Mutations in a nanobody designed against a cupin domain

The target is a cupin domain-containing protein from Pseudomonadota, possibly one domain of a longer chain: MKVAFNAGGRVGIWECQPGGWPVVDRPDTEIAYILSGVADITDSDGIVRTISGGDMLILPPGWSGRWDVKETVRKFYAIY

The starting nanobody, numbered sequentially like the target, is: QVQLVESGGGSVQAGGSLRLSCAASGNIRRLQVVGWFRQGPGKEREGVASIFTKVGETYYTDSVKGRFTISQDNAKNTIYLQMNSLKPEDTAMYFCAGSTYSGGPGFNGADYDYWGRGTQVTVSS

Folding the sequences together gives this model.
Amino acid sequence: MKVAFNAGGRVGIWECQPGGWPVVDRPDTEIAYILSGVADITDSDGIVRTISGGDMLILPPGWSGRWDVKETVRKFYAIY
Amino acid sequence: QVQLVESGGGSVQAGGSLRLSCAASGNIRRLQVVGWFRQGPGKEREGVASIFTKVGETYYTDSVKGRFTISQDNAKNTIYLQMNSLKPEDTAMYFCAGSTYSGGPGFNGADYDYWGRGTQVTVSS
């Protein structure tokens, strides 16, 4: 896989073992296709969305929340 | 763009302490996480500790948990790594790194966009 820097974006395959971390006021858009695994995505108002293989995730600029990976997640993502 | 400059490295005897500093400048408001990484002789670079600067949450690898503390001073735009009870195996070049992407607990170097040049830590037995 190659990363192209001409537009300042980021594309890749990502993997993460179970665990959680915060996100505050995203400066960019992330679009991701979940290849496998299970995670809970919690918005700043407490709304939880569970994602798994086959799901598509969009996190817009300004988004705040939390990831909690329950089963190792692999995702194909683009950040722009 | 963000610039990161490490300082505070040096030589100490085993059991000693050092505090590393990472001074950040430029467009630092976009940073989500700052991490410390290290690369020992003949080893791959590995994560050590991370701090999610907007909320203050911190994470540590098992090998340093209880001995190292990451912290921040927002007035000085500086991230610190306090290293206590140092061991010869902590000998490494230590790097400060920053990312606008929050894609895990902060130990994956591939998630980091901005890197300092490193500061050497040498722990003698």

All structures and mutation effects described here come from computational prediction rather than measurement.

The first variant, Y101F/G104S in CDR3, ranks about level with the starting design. F101 still lies against target R10 and I79 but lacks the hydroxyl that bonded to target K75. S104 meets target C16, while binder S102 loses its hydrogen bonds to the target. The starting design remains the template, the best design so far, on which each variant is built.

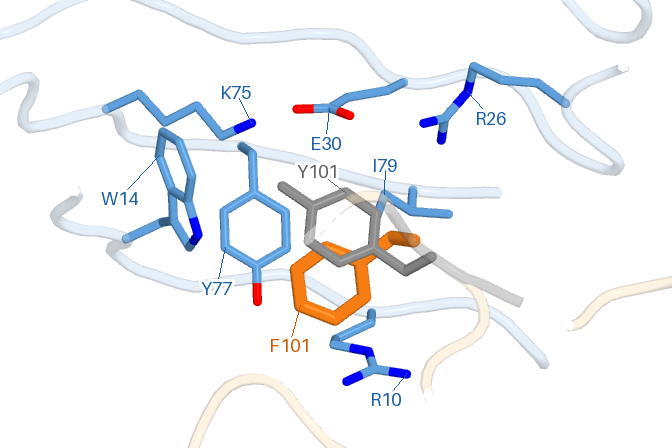
Y101F beside target R10, K75 and I79, with the old side chain in gray, the new one in orange and target residues in blue. The close-ups each come from a single predicted structure, whose polar contacts are dashed; a bond that most other predictions lack is treated as absent in the text.

G103Q/F107L, also in CDR3, is predicted to strengthen binding greatly and becomes the template. G103 offered only a backbone hydrogen bond to target W14, whereas glutamine reaches far enough to lie against target W14 and Y77. Binder Y101 gives up its bond to target K75. Position 107 has no lasting contact before or after, so glutamine is the likelier cause, though the two mutations are not separated.

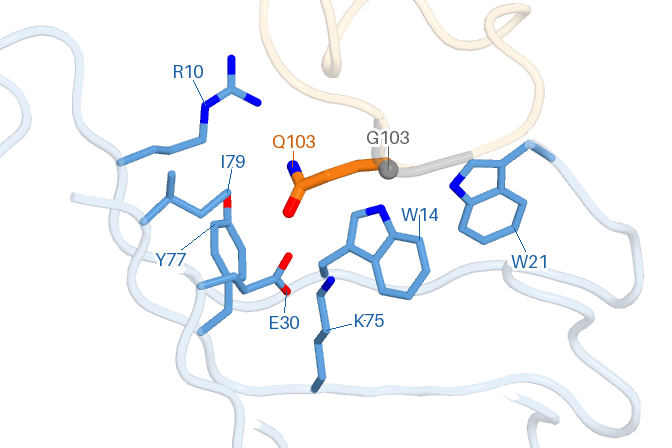
G103Q with target W14, K75 and Y77.

With V55Y/Y101N, predicted binding is much weaker. In CDR2, valine rested on target P22, but tyrosine only grazes target V24. N101 exchanges the ring's packing on target R10 and I79 for a hydrogen bond to target D28, and binder Q103 leaves target W14 and Y77. Both mutations give up packing, so either could be responsible.

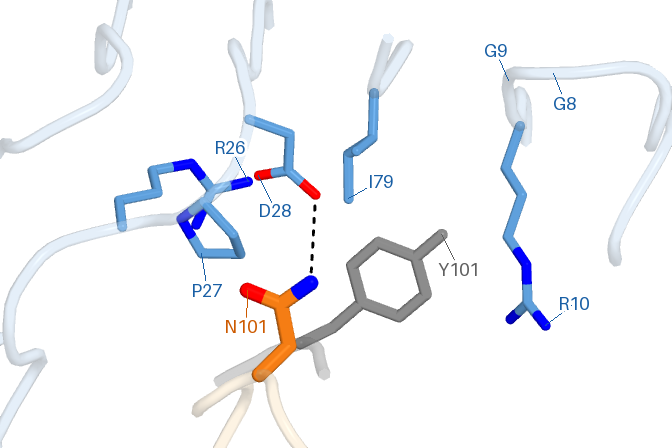
Y101N with target R10, D28 and I79.

S102L in CDR3 ranks lower than the template. Serine touched target V23 and hydrogen-bonded to target W21 and the P22 backbone. Leucine keeps only the V23 contact, and binder Q32 loses its bond to the target V24 backbone. A small polar residue seems better suited to lying so close to this strand.

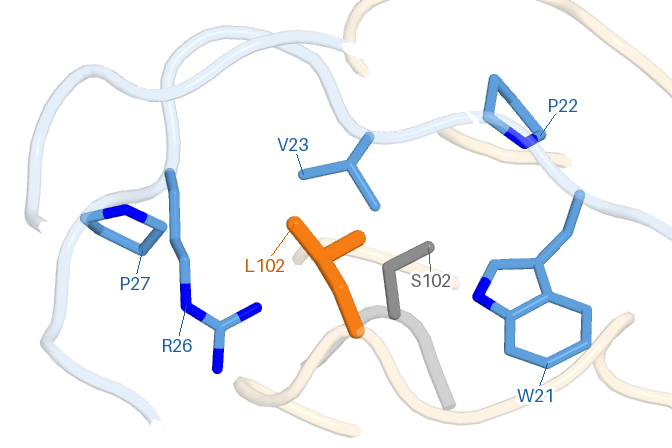
S102L with target W21, P22 and V23.

R30S/P105R leaves predicted binding essentially unchanged and is not kept. Position 30, in CDR1, has no persistent contact in either model. In CDR3, proline's packing on target W21 gives way to arginine lying on target G19 and bonding to the G20 backbone, apparently an even exchange.

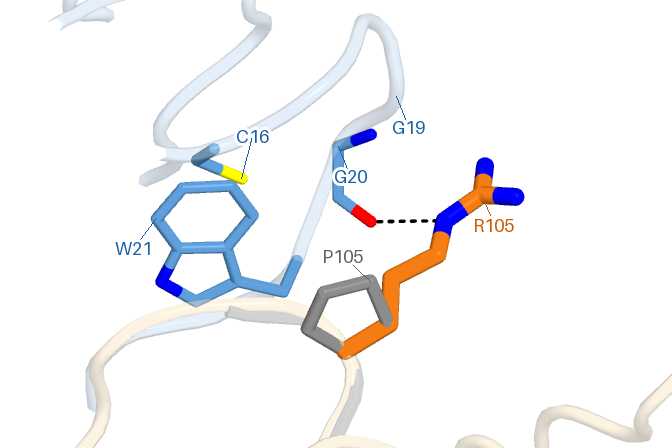
P105R with target G19, G20 and W21.

K54Y in CDR2 is predicted to weaken binding. Tyrosine covers target V24 as lysine did, but binder S102 loses contact with target W21 and V23, and binder Y59 loses a bond to target R66. The rigid ring may disturb its neighbours' fit more than the contacts gained elsewhere can repay.

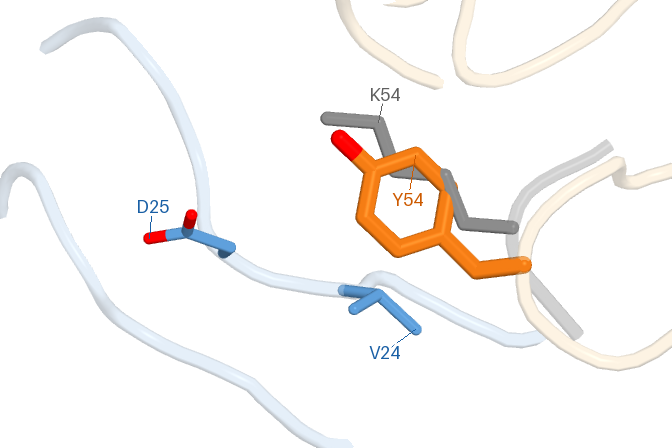
K54Y with target V24 and D25.

The modelled interface deteriorates with Q103Y. Tyrosine abandons target W14 and Y77 for target R26, D28 and I79, and the nanobody shifts on the target. Binder K54, E57 and Y101 lose their packing on target V24, P22 and R10, respectively. The ring probably cannot fit where the slimmer glutamine sat.

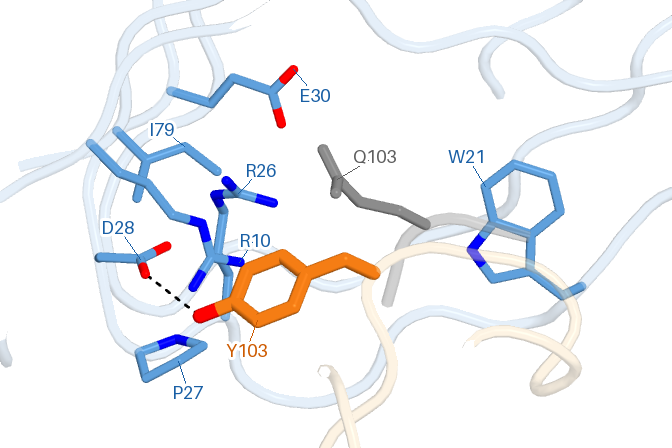
Q103Y with target R26, D28 and I79.

Y101E also ranks worse. Glutamate forms a salt bridge with target R10, but it gives up the ring's packing on R10 and I79 and brings a negative charge close to target D28. With both charges nearby, this site appears to prefer a broad, neutral side chain.

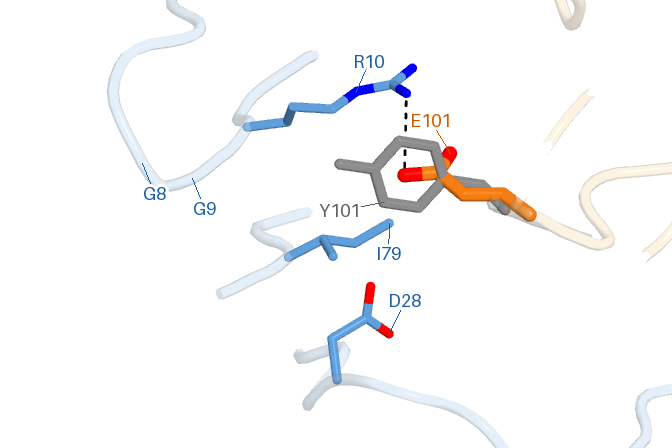
Y101E with target R10, D28 and I79.

Q32R in CDR1 is predicted to strengthen binding and is carried forward. Glutamine bonded to the backbone of target V24, and arginine extends this to the backbone of D25. Its length and hydrogen-donating guanidinium group plausibly suit exposed carbonyl oxygens. Binder Q103 and D111 also gain bonds to target K75 and W14, respectively, while binder S102 loses its bond to target P22.

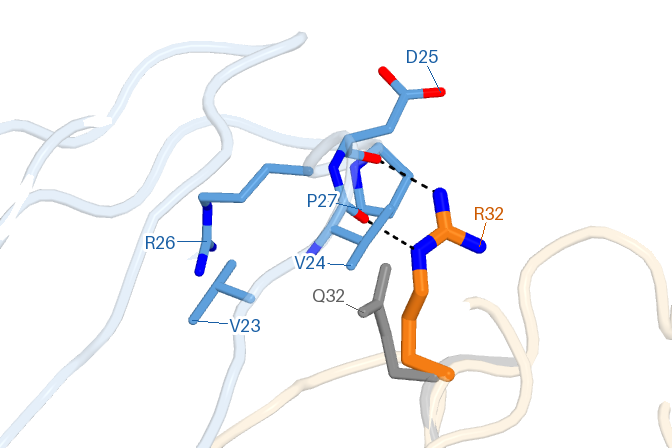
Q32R with target V24 and D25.

A110V in CDR3 makes little difference to the ranking and is set aside. Valine touches target M1 as alanine did, and its backbone adds a hydrogen bond to target R10. Extra nonpolar bulk beside the target's chain end seems to offer little.

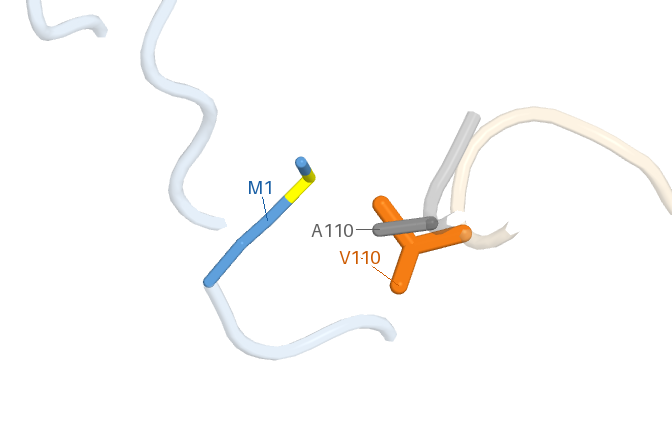
A110V with target M1.

Predicted binding is far weaker with G104L. Glycine only brushed target W14, C16 and W21, and leucine finds no real packing, merely skimming W21. Binder Q103 loses its bond to target K75. The loop may have little room here, or may need a backbone shape that glycine adopts most easily.

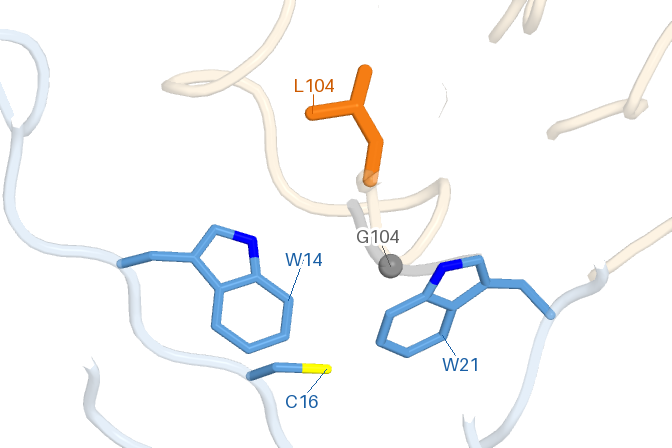
G104L with target W14, C16 and W21.

F52I in CDR2 ranks about the same as the template, which is retained. Phenylalanine spanned target W21 and P22, while isoleucine reaches only P22. Binder Y59 moves against W21, perhaps making up for the missing ring.

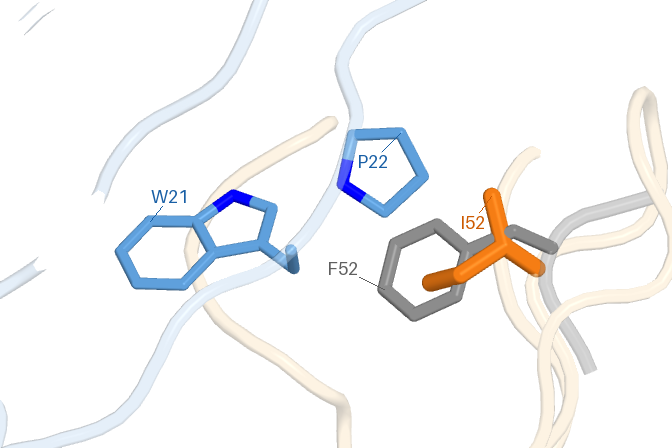
F52I with target W21 and P22.

E57D/G104S ranks far lower. In CDR2, the shorter aspartate still touches target P22 but loses glutamate's salt bridge with target R66. S104 makes only glancing contact, and binder Q103 comes away from target W14. G104S was tolerated in the first variant, which points toward the lost salt bridge, but that was a different background and neither mutation is isolated.

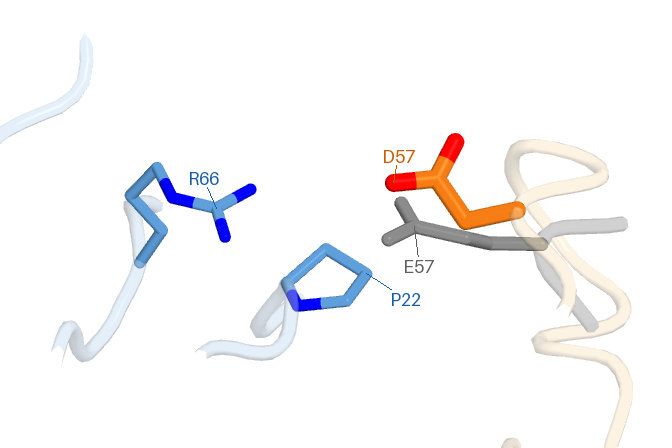
E57D with target P22 and R66.

With R30S/A110E, predicted binding holds steady, and the template is unchanged. Binder R30 rests on target P27 in the current template, a contact that serine loses. E110 sits only loosely near target M1 and R10, forming no salt bridge. Both positions appear peripheral.

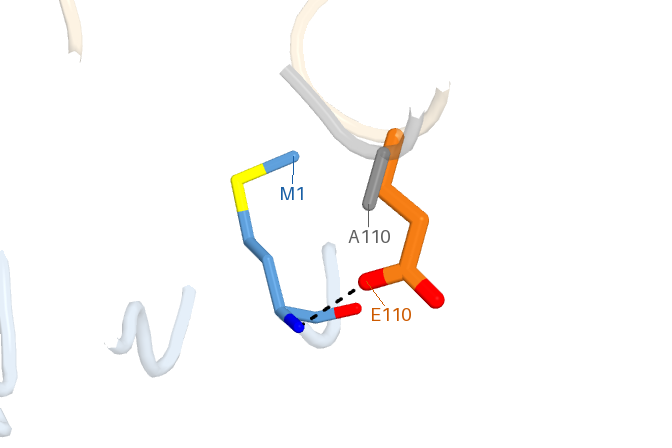
A110E with target M1.

The modelled interface deteriorates sharply with G104D. Aspartate hardly meets target C16 and W21, and its charge finds no partner. Binder S102 leaves target V23, and binder R32 trades its bond to the target D25 backbone for a salt bridge with that side chain. Together with G104L, this suggests that substantial side chains, charged or nonpolar, disturb the loop.

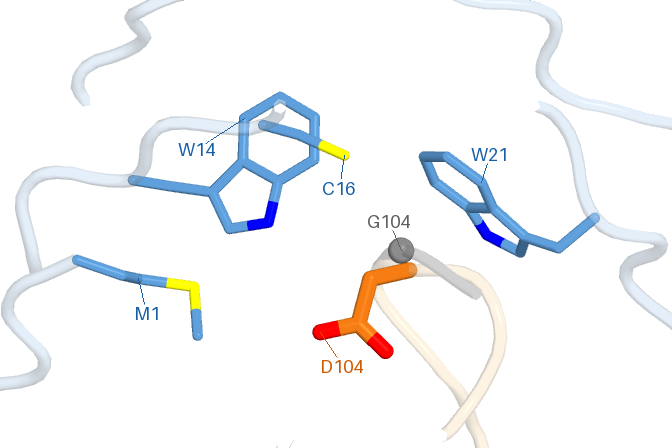
G104D with target W14, C16 and W21.

R32W is predicted to weaken binding greatly. Tryptophan lies against target V24 and D25 but makes none of arginine's hydrogen bonds to their backbone, and binder S102 loses its bond to target W21. Covering this polar backbone appears to be a poor substitute for bonding to it.

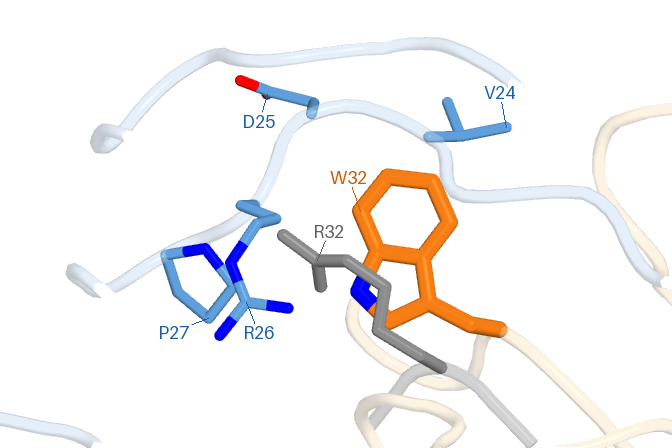
R32W with target V24 and D25.

Y59N in CDR2 ranks higher and becomes the template. Tyrosine hydrogen-bonded to target R66 and the G20 backbone, whereas asparagine scarcely reaches G20. Binder P105 gains packing on target G19, but the contacts do not clearly explain the improvement.

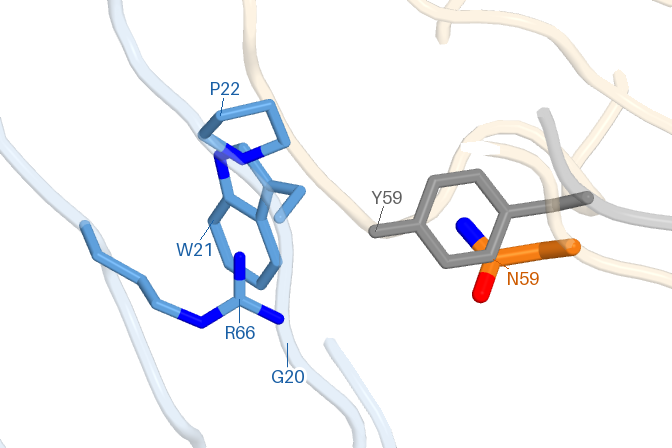
Y59N with target G20 and R66.

Q103Y, now made on this template, ranks much worse. Glutamine's packing on target W14 and Y77 and its bond to target K75 disappear, leaving only a backbone bond to W14. The tyrosine turns to target R10, and binder Y101 loses its place on R10 and I79. Again the ring seems to be accommodated only at its neighbour's expense.

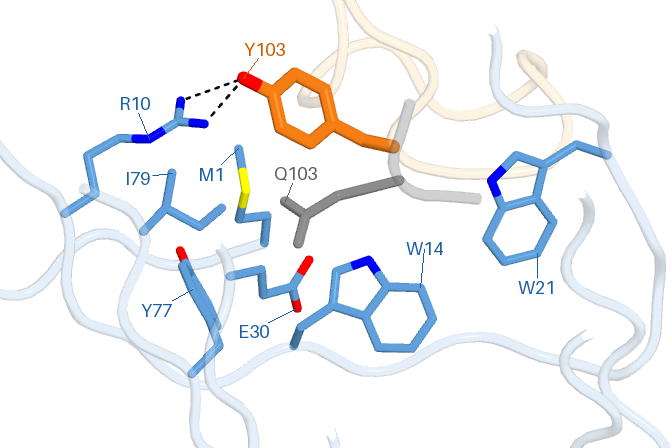
Q103Y with target R10, W14 and Y77.

With Q103A/D111W, both in CDR3, predicted binding is weaker. Alanine is too short to reproduce glutamine's side-chain contacts and makes only a backbone bond to target W14. W111 replaces aspartate's hydrogen bond to W14 with packing on target C16. The loss fits a role for Q103, but it cannot be assigned to either mutation alone.

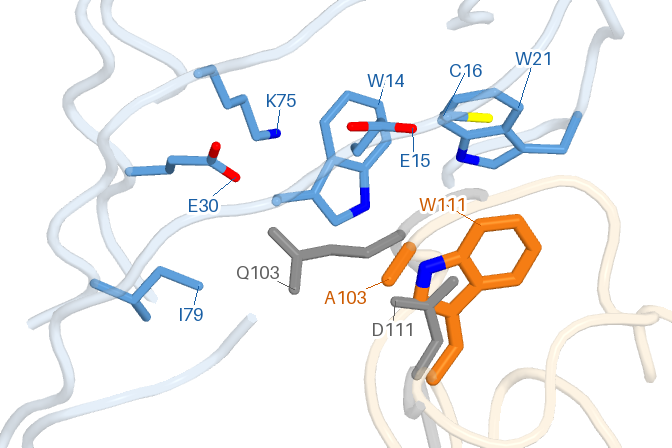
Q103A/D111W with target W14, C16 and K75.

The best design overall carries Q32R/Y59N/G103Q/F107L. It ranks far above the starting design, and its interface is predicted with confidence.

Its sequence is: QVQLVESGGGSVQAGGSLRLSCAASGNIRRLRVVGWFRQGPGKEREGVASIFTKVGETNYTDSVKGRFTISQDNAKNTIYLQMNSLKPEDTAMYFCAGSTYSQGPGLNGADYDYWGRGTQVTVSS

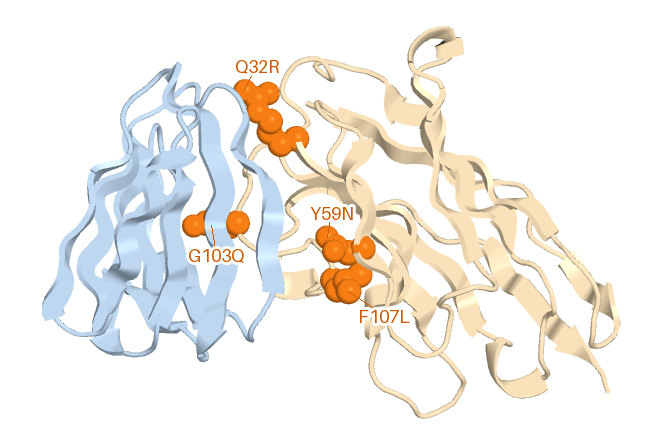
The final complex, with the target in pale blue, the nanobody in pale orange and the side chains that differ from the start as orange spheres.

Against this target, the predictions favor a CDR3 that fits closely around W14 and W21. Binder position 101 suits a neutral aromatic ring over target R10 and I79, and 102 a small polar residue beside target W21 and V23. Position 103 suits a slender glutamine that lies on target W14 and Y77 and bonds to K75, with glycine following at 104. Binder D111 and D113 supply acidic partners for target W14 and R10, though neither is tested alone.

Along the target's stretch from W21 to D25, the predictions favor arginine at binder position 32 to bond with the backbone. Binder F52, K54 and V55 provide packing, with isoleucine tolerated at 52. Glutamate at 57 has the reach to pair with target R66, and asparagine is preferred to tyrosine at 59. Positions 30, 105 and 110 appear more permissive.

The changes to avoid, according to the models, are tryptophan at binder position 32, tyrosine at 54 or 103, glutamate at 101, leucine at 102, and leucine or aspartate at 104. Added bulk tends to rank worse when it costs the hydrogen bonds and packing already in place.